Target, a DUF2188 domain-containing protein from Methylocystaceae (possibly a single domain of it): MATETIHIFQAWSAGKGNRLRAEAPIRFKSAAEAKGRAERGAEKFAGVVAISQVVDVDTGEVDENATVLFRAGRTPAEFGE

Starting nanobody: DVQLVESGGGLVQPGGSLRLSCAYSGSTSSIGWVDWYRQAPGKERELVAGINPKGPGGADSTNYADSVKGRFTISRDSAKNTVYLQMNSLKPEDTAVYYCNAFTSRDNKYRSYWGQGTQVTVSS

A model of the two together, with the target as the first chain:
């Protein structure tokens, strides 16, 4: 079993009716880079998160237990509050 | 659902060049980033290069493993739904099966998709 840890910046923009629209997720080489991008993006989006995610490289399965590195603003419940 | 097909592998001498292609199809609007991985015999699969989507939240940014920096270039042609890996100054250590991987977001869940791989052999 082979796993990799990936570091993701995810942002959401405000949609009509107080809804959130997900932006395309962005991968970074390090946790620090993903966290820094989310920190800089916090003022520009309705919500942001930086996470570290474990992926099984043989199956493509994504571990549900991600590590939240930074979160701000309005984010879906699946990424915490 | 996203499908990926790699091509462009082959046998090349040290110092040579190859260009790999990763053609993607299906629900392509959901694709976040695309990576190239490689796996040499007896070794774990390793990240080689990645390219992020262009968009309001992202930058058209790339990243590389230290072992390939300055020799490999990843690029994307969105009109052709294809990501390329230009491999220059190839070394025997670059011999591996090369896989592309696309990462998508759907319903606030991440999914990744793999191609079948293409063999690159660098030998005199």
């Amino acid at each position: 079993m082979a796993t990799e840890t990936i570091h993701i910046f995810q942002a959401w923009s405000a949609g009509k009716g107080n809804r959130l629209r997900a932006e395309a997720p962005i991968r970074f080489k390090s946790a620090a880079e993903a966290k820094g991008r989310a920190e800089r993006g916090a003022e520009k989006f309705a919500g942001v998160v930086a996470i570290s995610q474990v992926v099984d490289v043989d199956t493509g399965e994504v571990d549900e237990n991600a590590t939240v590195l930074f979160r701000a603003g309005r984010t879906p419940a699946e990424f915490g509050e | 659902d996203v499908q990926l097909v790699e091509s462009g592998g082959g046998l090349v001498q040290p110092g040579g060049s190859l260009r790999l292609s990763c053609a993607y199809s299906g629900s392509t609007s959901s694709i976040g980033w695309v990576d190239w991985y490689r796996q040499a015999p007896g070794k774990e699969r390793e990240l080689v290069a990645g390219i992020n989507p262009k968009g309001p939240g992202g930058a058209d940014s790339t990243n590389y493993a230290d072992s390939v920096k300055g020799r490999f270039t990843i690029s994307r042609d969105s009109a052709k739904n294809t990501v390329y890996l230009q491999m220059n100054s190839l070394k025997p250590e670059d011999t591996a099966v090369y896989y592309c991987n696309a990462f998508t977001s759907r319903d606030n869940k991440y999914r990744s998709y793999w191609g079948q791989g293409t063999q690159v052999t660098v030998s005199s």

The site combined target strand residues, including Ile6, Ile8, Gln10, Ile26 and Arg27, with loop residues such as Pro25, Val57 and Phe79. The nanobody met it with its three CDR loops and part of its framework. Numbering is sequential along each chain and follows no antibody scheme. All structures and binding outcomes here were computed, and none was measured.

## Design 1: I31L and G57V

The binder's Ile31 in CDR1 grazed target Ala24, while Gly57 in CDR2 lay lightly against target Phe9, Ile26, Arg37 and Phe45. Substituting both gave a poorer predicted binder than the starting design, which was retained.

Leu31 still grazed Ala24, but Val57 found no steady partner. The pose shifted, and binder Trp33 lost its packing on target Ile6, Ile8 and Pro25 while gaining a backbone hydrogen bond to Pro25. That lost nonpolar packing may explain the drop, though either substitution could have caused it.

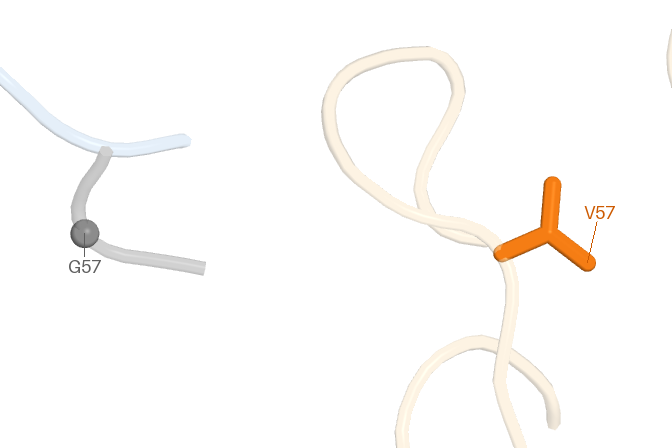
G57V with the old binder laid onto the new pose and no target residue near enough to draw; close-ups show old side chains in gray, new ones in orange and target residues in blue. These views use one predicted model apiece and draw its polar contacts as dashes; only those that persist from model to model count as bonds in the text.

## Design 2: P56D

Pro56, in the binder's CDR2, made only glancing contact with target Glu23 and Phe45. With aspartate there, the design scored above the start and became the best design so far.

Asp56 brushed target Arg37. Binder Asn52 gained packing on target Arg27 and Phe103 on Pro25, while Pro53 left Ala24 and Ile26. A negative charge near arginine, or a loop freed from proline's rigidity, may have helped, although no salt bridge appeared.

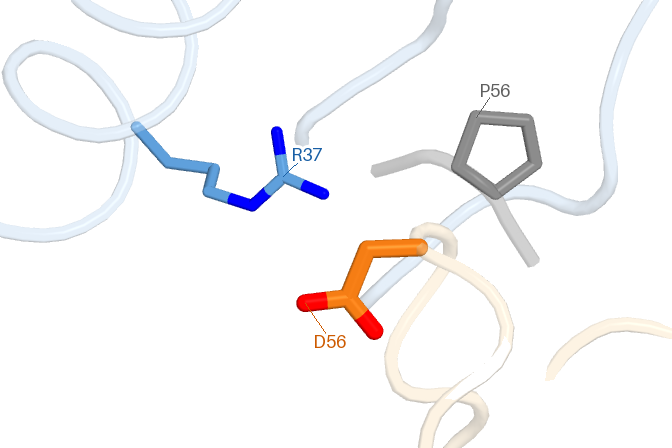
P56D near target Arg37, with the old binder laid onto the new pose.

## Design 3: G32Q and N52L

In CDR1, Gly32 sat at the edge of target Ala24 and Pro25. In CDR2, Asn52 packed on target Arg27 and hydrogen-bonded to its backbone. The variant scored far below design 2.

No reliable pose emerged. Leucine cannot make asparagine's side-chain hydrogen bond, and glutamine needs more room than glycine, so either could have been responsible.

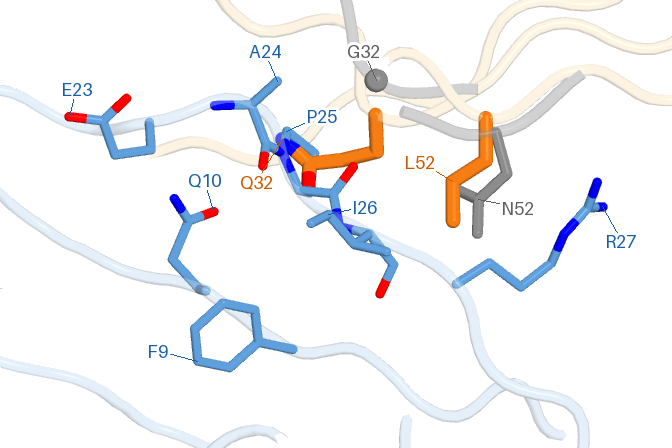
N52L and G32Q laid onto the earlier pose, near target Ala24, Pro25, Ile26 and Arg27.

## Design 4: Y110K and R111S

Tyr110 in CDR3 packed on target Ile8, Pro25, Ile51, Val62 and Phe79 and hydrogen-bonded to Gln10. Its neighbor Arg111 skimmed target Thr59, Gly60 and Val62. This was a much poorer predicted binder than design 2.

Lys110 kept only Ile51, and Ser111 had no lasting contact. Binder Asn108 also lost a hydrogen bond to target Trp12. A flexible, charged chain was probably a poor replacement for a ring on this largely nonpolar patch, though the substitution was not tested alone.

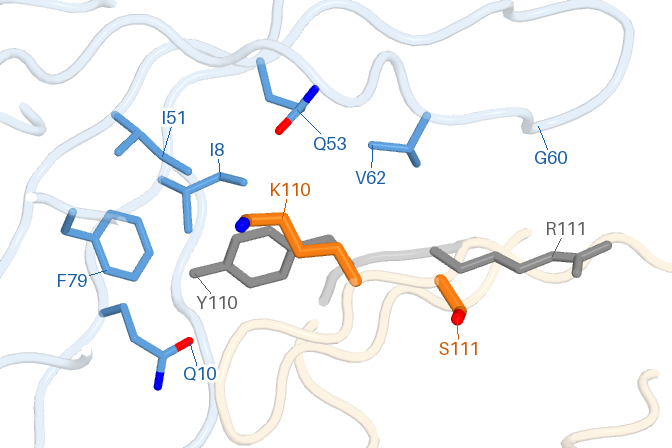
Y110K and R111S among target Ile8, Gln10, Ile51, Val62 and Phe79.

## Design 5: W33Y and K54L

Trp33 in CDR1 covered target Ile6, Ile8, Pro25, Ile26 and Arg27, and the backbone of Lys54 in CDR2 hydrogen-bonded to target Arg37. Replacing them put the score far below that of design 2.

Tyr33 held only Arg27, Leu54 made no steady contact, and binder Tyr110 came off target Ile8. Tyrosine's hydroxyl may have been unwelcome near the isoleucines, but K54L could also have unsettled CDR2.

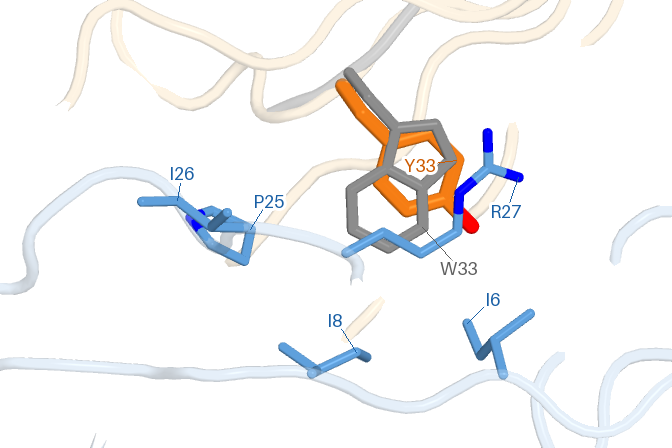
W33Y against target Ile6, Ile8, Pro25, Ile26 and Arg27.

## Design 6: G32L

The binder's Gly32, in faint contact with target Ala24 and Pro25, became leucine. The result was a far poorer predicted binder than design 2.

The complex had no dependable pose. Since this substitution came alone, glycine evidently mattered despite its slight contacts, perhaps because space was tight or CDR1 needed a backbone shape that glycine adopts easily.

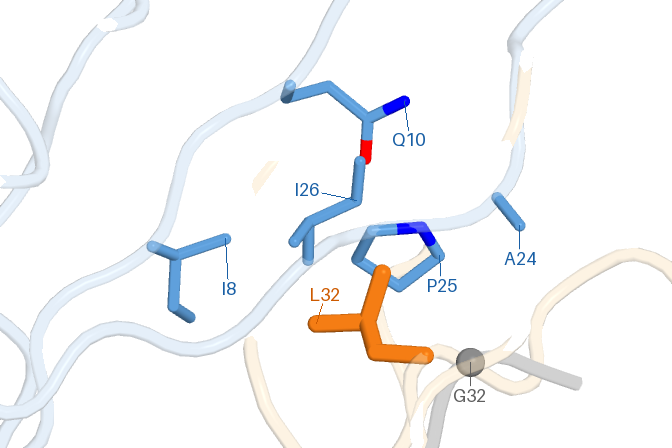
G32L laid onto the earlier pose, near target Ala24, Pro25 and Ile26.

## Design 7: D35S and N52S

Asp35 in CDR1 formed a salt bridge with target Arg27, whose backbone was hydrogen-bonded to binder Asn52. With serine at both positions, the design scored far below design 2.

It could not be placed with confidence. Serine is uncharged and shorter than either residue, so the pair probably loosened the hold on both the side chain and the backbone of Arg27.

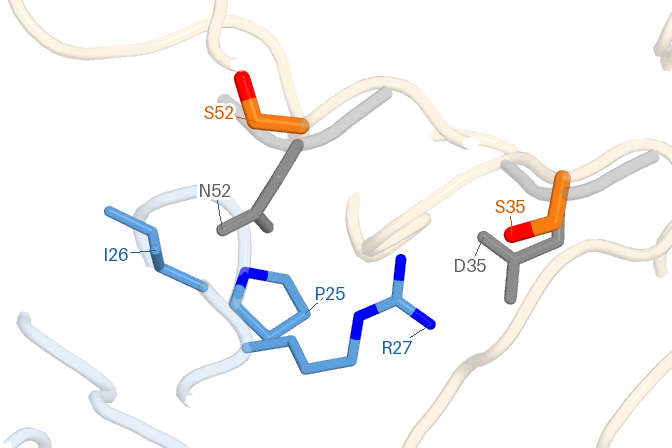
N52S and D35S laid onto the earlier pose, beside target Pro25, Ile26 and Arg27.

## Design 8: R111L

Arg111 in CDR3 had only marginal contact with target Thr59, Gly60 and Val62. Leucine here made a much poorer predicted binder than design 2.

Leu111 merely grazed Val62. Binder Asn108 traded its hydrogen bond to target Trp12 for one to Glu78, Phe103 left target Pro25, and Trp114 lost its bond to the target's Val57 backbone. Leucine may have disturbed CDR3 indirectly, as its own contacts did not explain so large a drop.

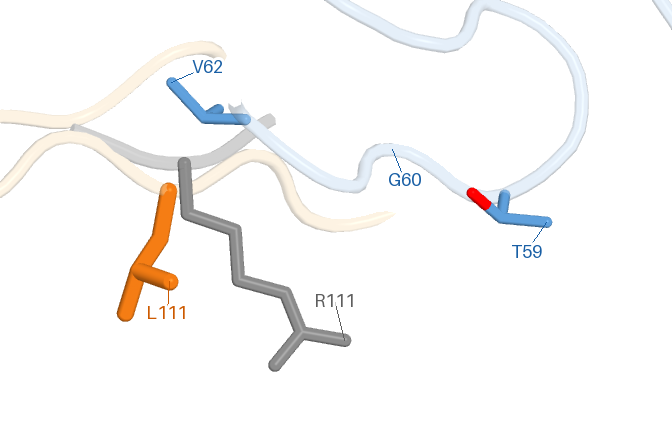
R111L beside target Thr59, Gly60 and Val62.

## Design 9: S30R and F103L

Ser30 in CDR1 brushed target Glu23, Ala24 and Pro25, while Phe103 in CDR3 packed on target Ile6, Ile8 and Pro25. The variant scored below design 2, which stayed the best design so far.

Arg30 found no stable contact, and Leu103 retained only Pro25. The pose moved, taking binder Trp33 off target Ile6, Ile8 and Pro25. Leucine may have been too small to cover the isoleucines, although S30R could have contributed.

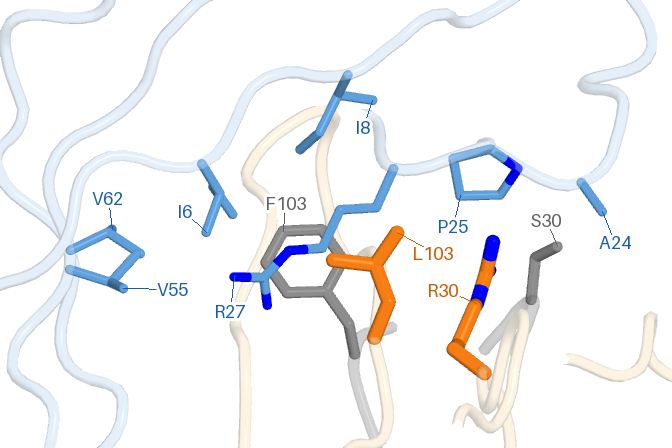
F103L and S30R with target Ile6, Ile8, Ala24 and Pro25.

## Design 10: W33F and S105N

The binder's Trp33 spanned target Ile6, Ile8 and Pro25 through Arg27, and Ser105 in CDR3 rested on Pro25. The new design was a better predicted binder than design 2 and replaced it as the best design so far.

Phe33 kept Ile6, Ile26 and Arg27. Asn105 stayed on Pro25 and added a hydrogen bond to target Gln10. Binder Tyr37 gained packing on target Val57, although Trp114 lost its hydrogen bond there. A ring without tyrosine's hydroxyl may have suited the isoleucines, and the longer amide may have helped reach Gln10, but their effects were not separated.

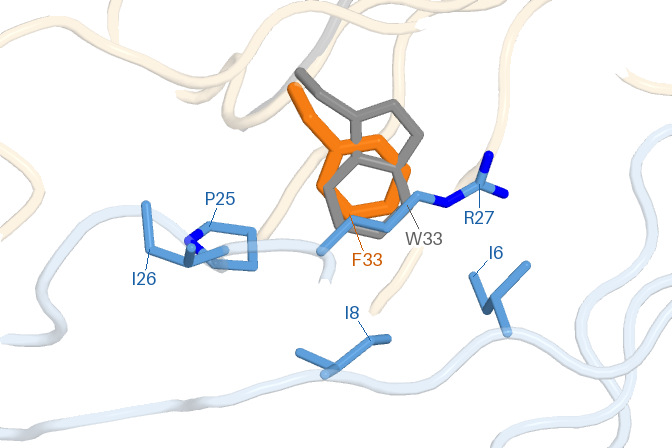
W33F against target Ile6, Ile8, Pro25, Ile26 and Arg27.

## Design 11: F33L and N108S

Phe33 lay on target Ile6, Ile26 and Arg27. Asn108 in CDR3 hydrogen-bonded to target Trp12 and packed on Pro76, Glu78 and Phe79. Shrinking both left the design scoring far below design 10.

No trustworthy pose was found. Leucine lacks a flat aromatic face and serine has less reach than asparagine, so separate parts of the interface may have weakened together.

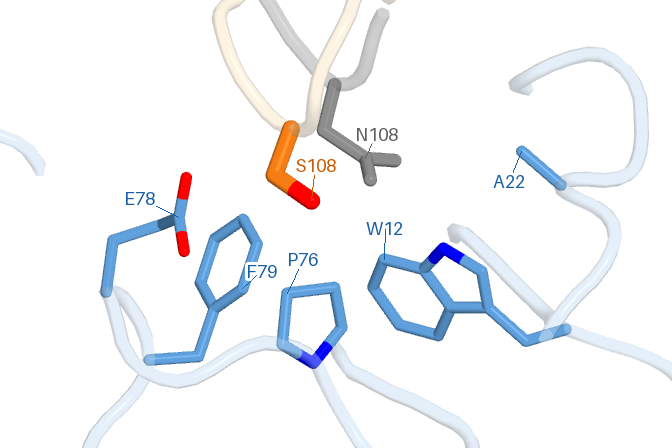
N108S near target Trp12, Pro76, Glu78 and Phe79.

## Design 12: V34M and R111S

Val34 in CDR1 had no steady contact with the target, and Arg111 in CDR3 only grazed target Val62. This design scored above design 10 and was carried forward.

Met34 likewise made no steady contact, and Ser111 still grazed Val62, so the contacts did not explain the gain. The tolerance of serine here suggested that Y110K was the main problem in design 4, and that design 8 suffered more from gaining leucine than from losing arginine, although the backgrounds differed.

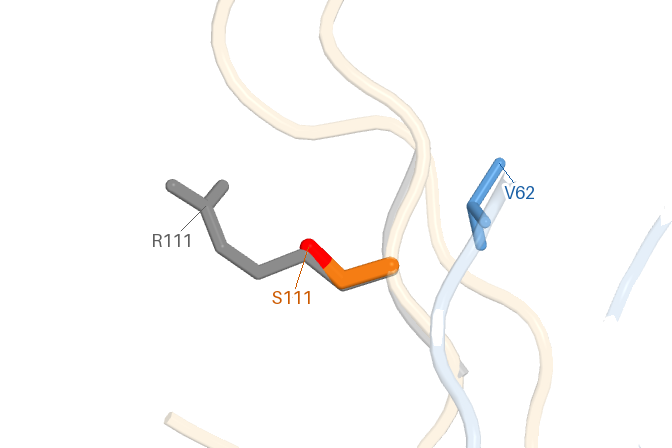
R111S next to target Val62.

## Design 13: D35K and D107T

The binder's Asp35 was salt-bridged to target Arg27, and Asp107 in CDR3 just reached target Glu78. Exchanging these acids produced a far poorer predicted binder than design 12.

The pose was too uncertain to assign contacts. Lysine would put a positive charge beside Arg27, turning attraction into repulsion. That seemed the likelier cause, though D107T was not tested separately.

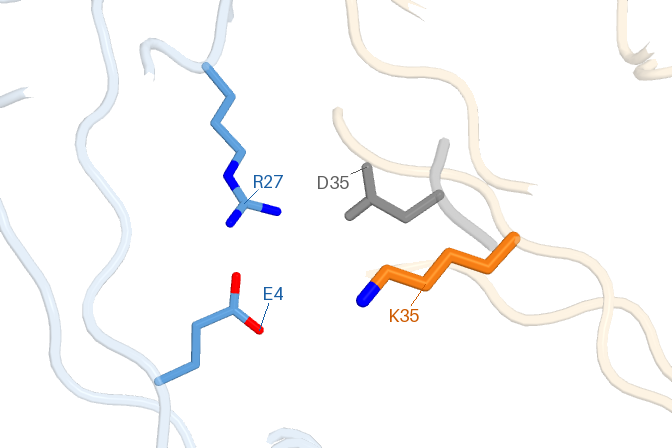
D35K near target Glu4 and Arg27.

## Design 14: N105T and S112G

In CDR3, Asn105 hydrogen-bonded to target Gln10 and packed on Pro25, while Ser112 lay against target Gly60. The pair of substitutions scored far below design 12.

Thr105 kept Pro25 but lost the bond to Gln10, and Gly112 made a backbone hydrogen bond with Gly60. Threonine may have been too short to reach Gln10, or glycine may have made the loop too flexible.

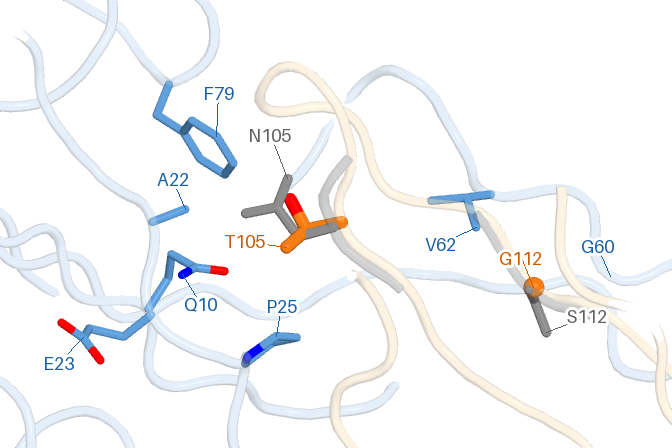
N105T and S112G with target Gln10, Pro25 and Gly60.

## Design 15: D35Q and N52W

Binder Asp35 paired with the charge of target Arg27, while Asn52 bonded to that residue's backbone and packed on target Ile26. The variant was a much poorer predicted binder than design 12.

It yielded no convincing pose. Glutamine cannot form a salt bridge, and tryptophan was probably too bulky to take asparagine's place along the strand. As in design 7, the two effects could not be told apart.

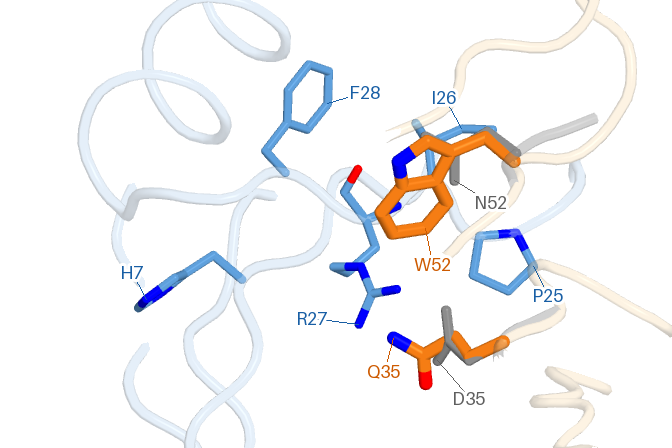
N52W and D35Q laid onto the earlier pose, near target Ile26, Arg27 and Phe28.

## Design 16: G32R and Y110F

Binder Gly32 bordered target Ala24 and Pro25. Tyr110 packed on target Ile8, Pro25, Ile51 and Phe79 and hydrogen-bonded to Gln10. This design scored far below design 12.

The binding pose was unresolved. Phenylalanine keeps the ring but lacks the hydroxyl for bonding to Gln10. Given design 6, however, a large side chain at position 32 may have been enough on its own, so the hydroxyl's value remained unknown.

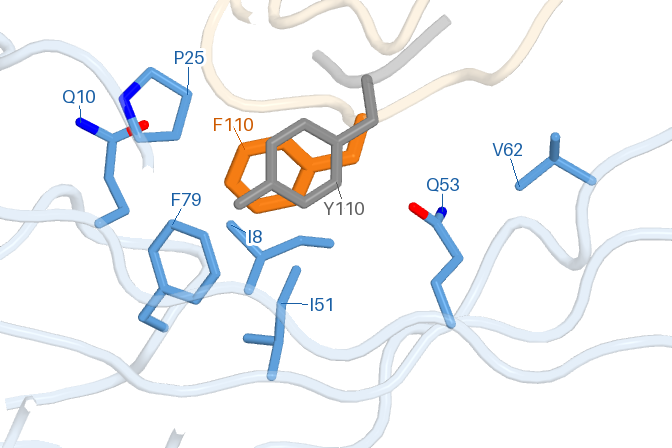
Y110F among target Ile8, Gln10, Pro25, Ile51 and Phe79.

## What the predictions favored

Design 12 was the best overall, carrying W33F, V34M, P56D, S105N and R111S. It was a far better predicted binder than the start, with a confidently modelled interface.

Final sequence: DVQLVESGGGLVQPGGSLRLSCAYSGSTSSIGFMDWYRQAPGKERELVAGINPKGDGGADSTNYADSVKGRFTISRDSAKNTVYLQMNSLKPEDTAVYYCNAFTNRDNKYSSYWGQGTQVTVSS

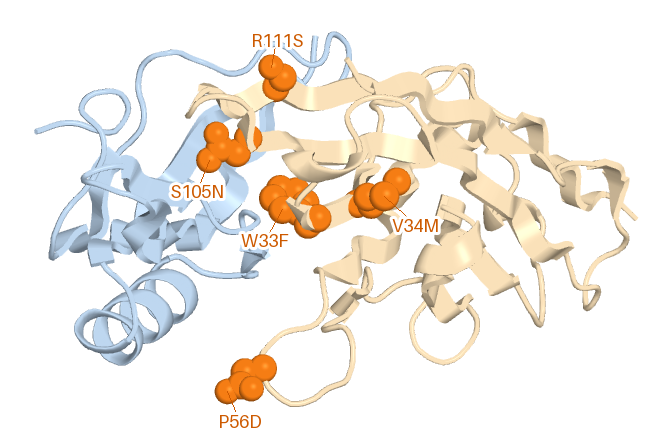
The final complex, with the target pale blue, the binder pale orange and side chains that differ from the start as orange spheres.

The predictions favored aromatic rings over the target's nonpolar surface: binder Phe33 on Ile6 and Ile26, Phe103 on Ile6, Ile8 and Pro25, and Tyr110 on Ile8, Pro25, Ile51 and Phe79. The binder's framework residues Tyr37, Arg45 and Trp114 packed on target Val57.

Around this packing, they favored well-matched polar partners. Target Arg27 took an acid, binder Asp35, at its side chain and a small amide, Asn52, at its backbone. Target Gln10 bonded to binder Asn105 and Tyr110, and target Trp12 to Asn108. Most of these preferences came from paired substitutions and were not established individually.

Single substitutions gave the firmest evidence, favoring aspartate over proline at binder position 56 and arguing against leucine at 32 or 111, although all three positions had little target contact. Overall, the predictions favored keeping glycine at 32 and avoiding a neutral or positive residue at 35, tyrosine at 33, and non-aromatic side chains at 33, 103 or 110.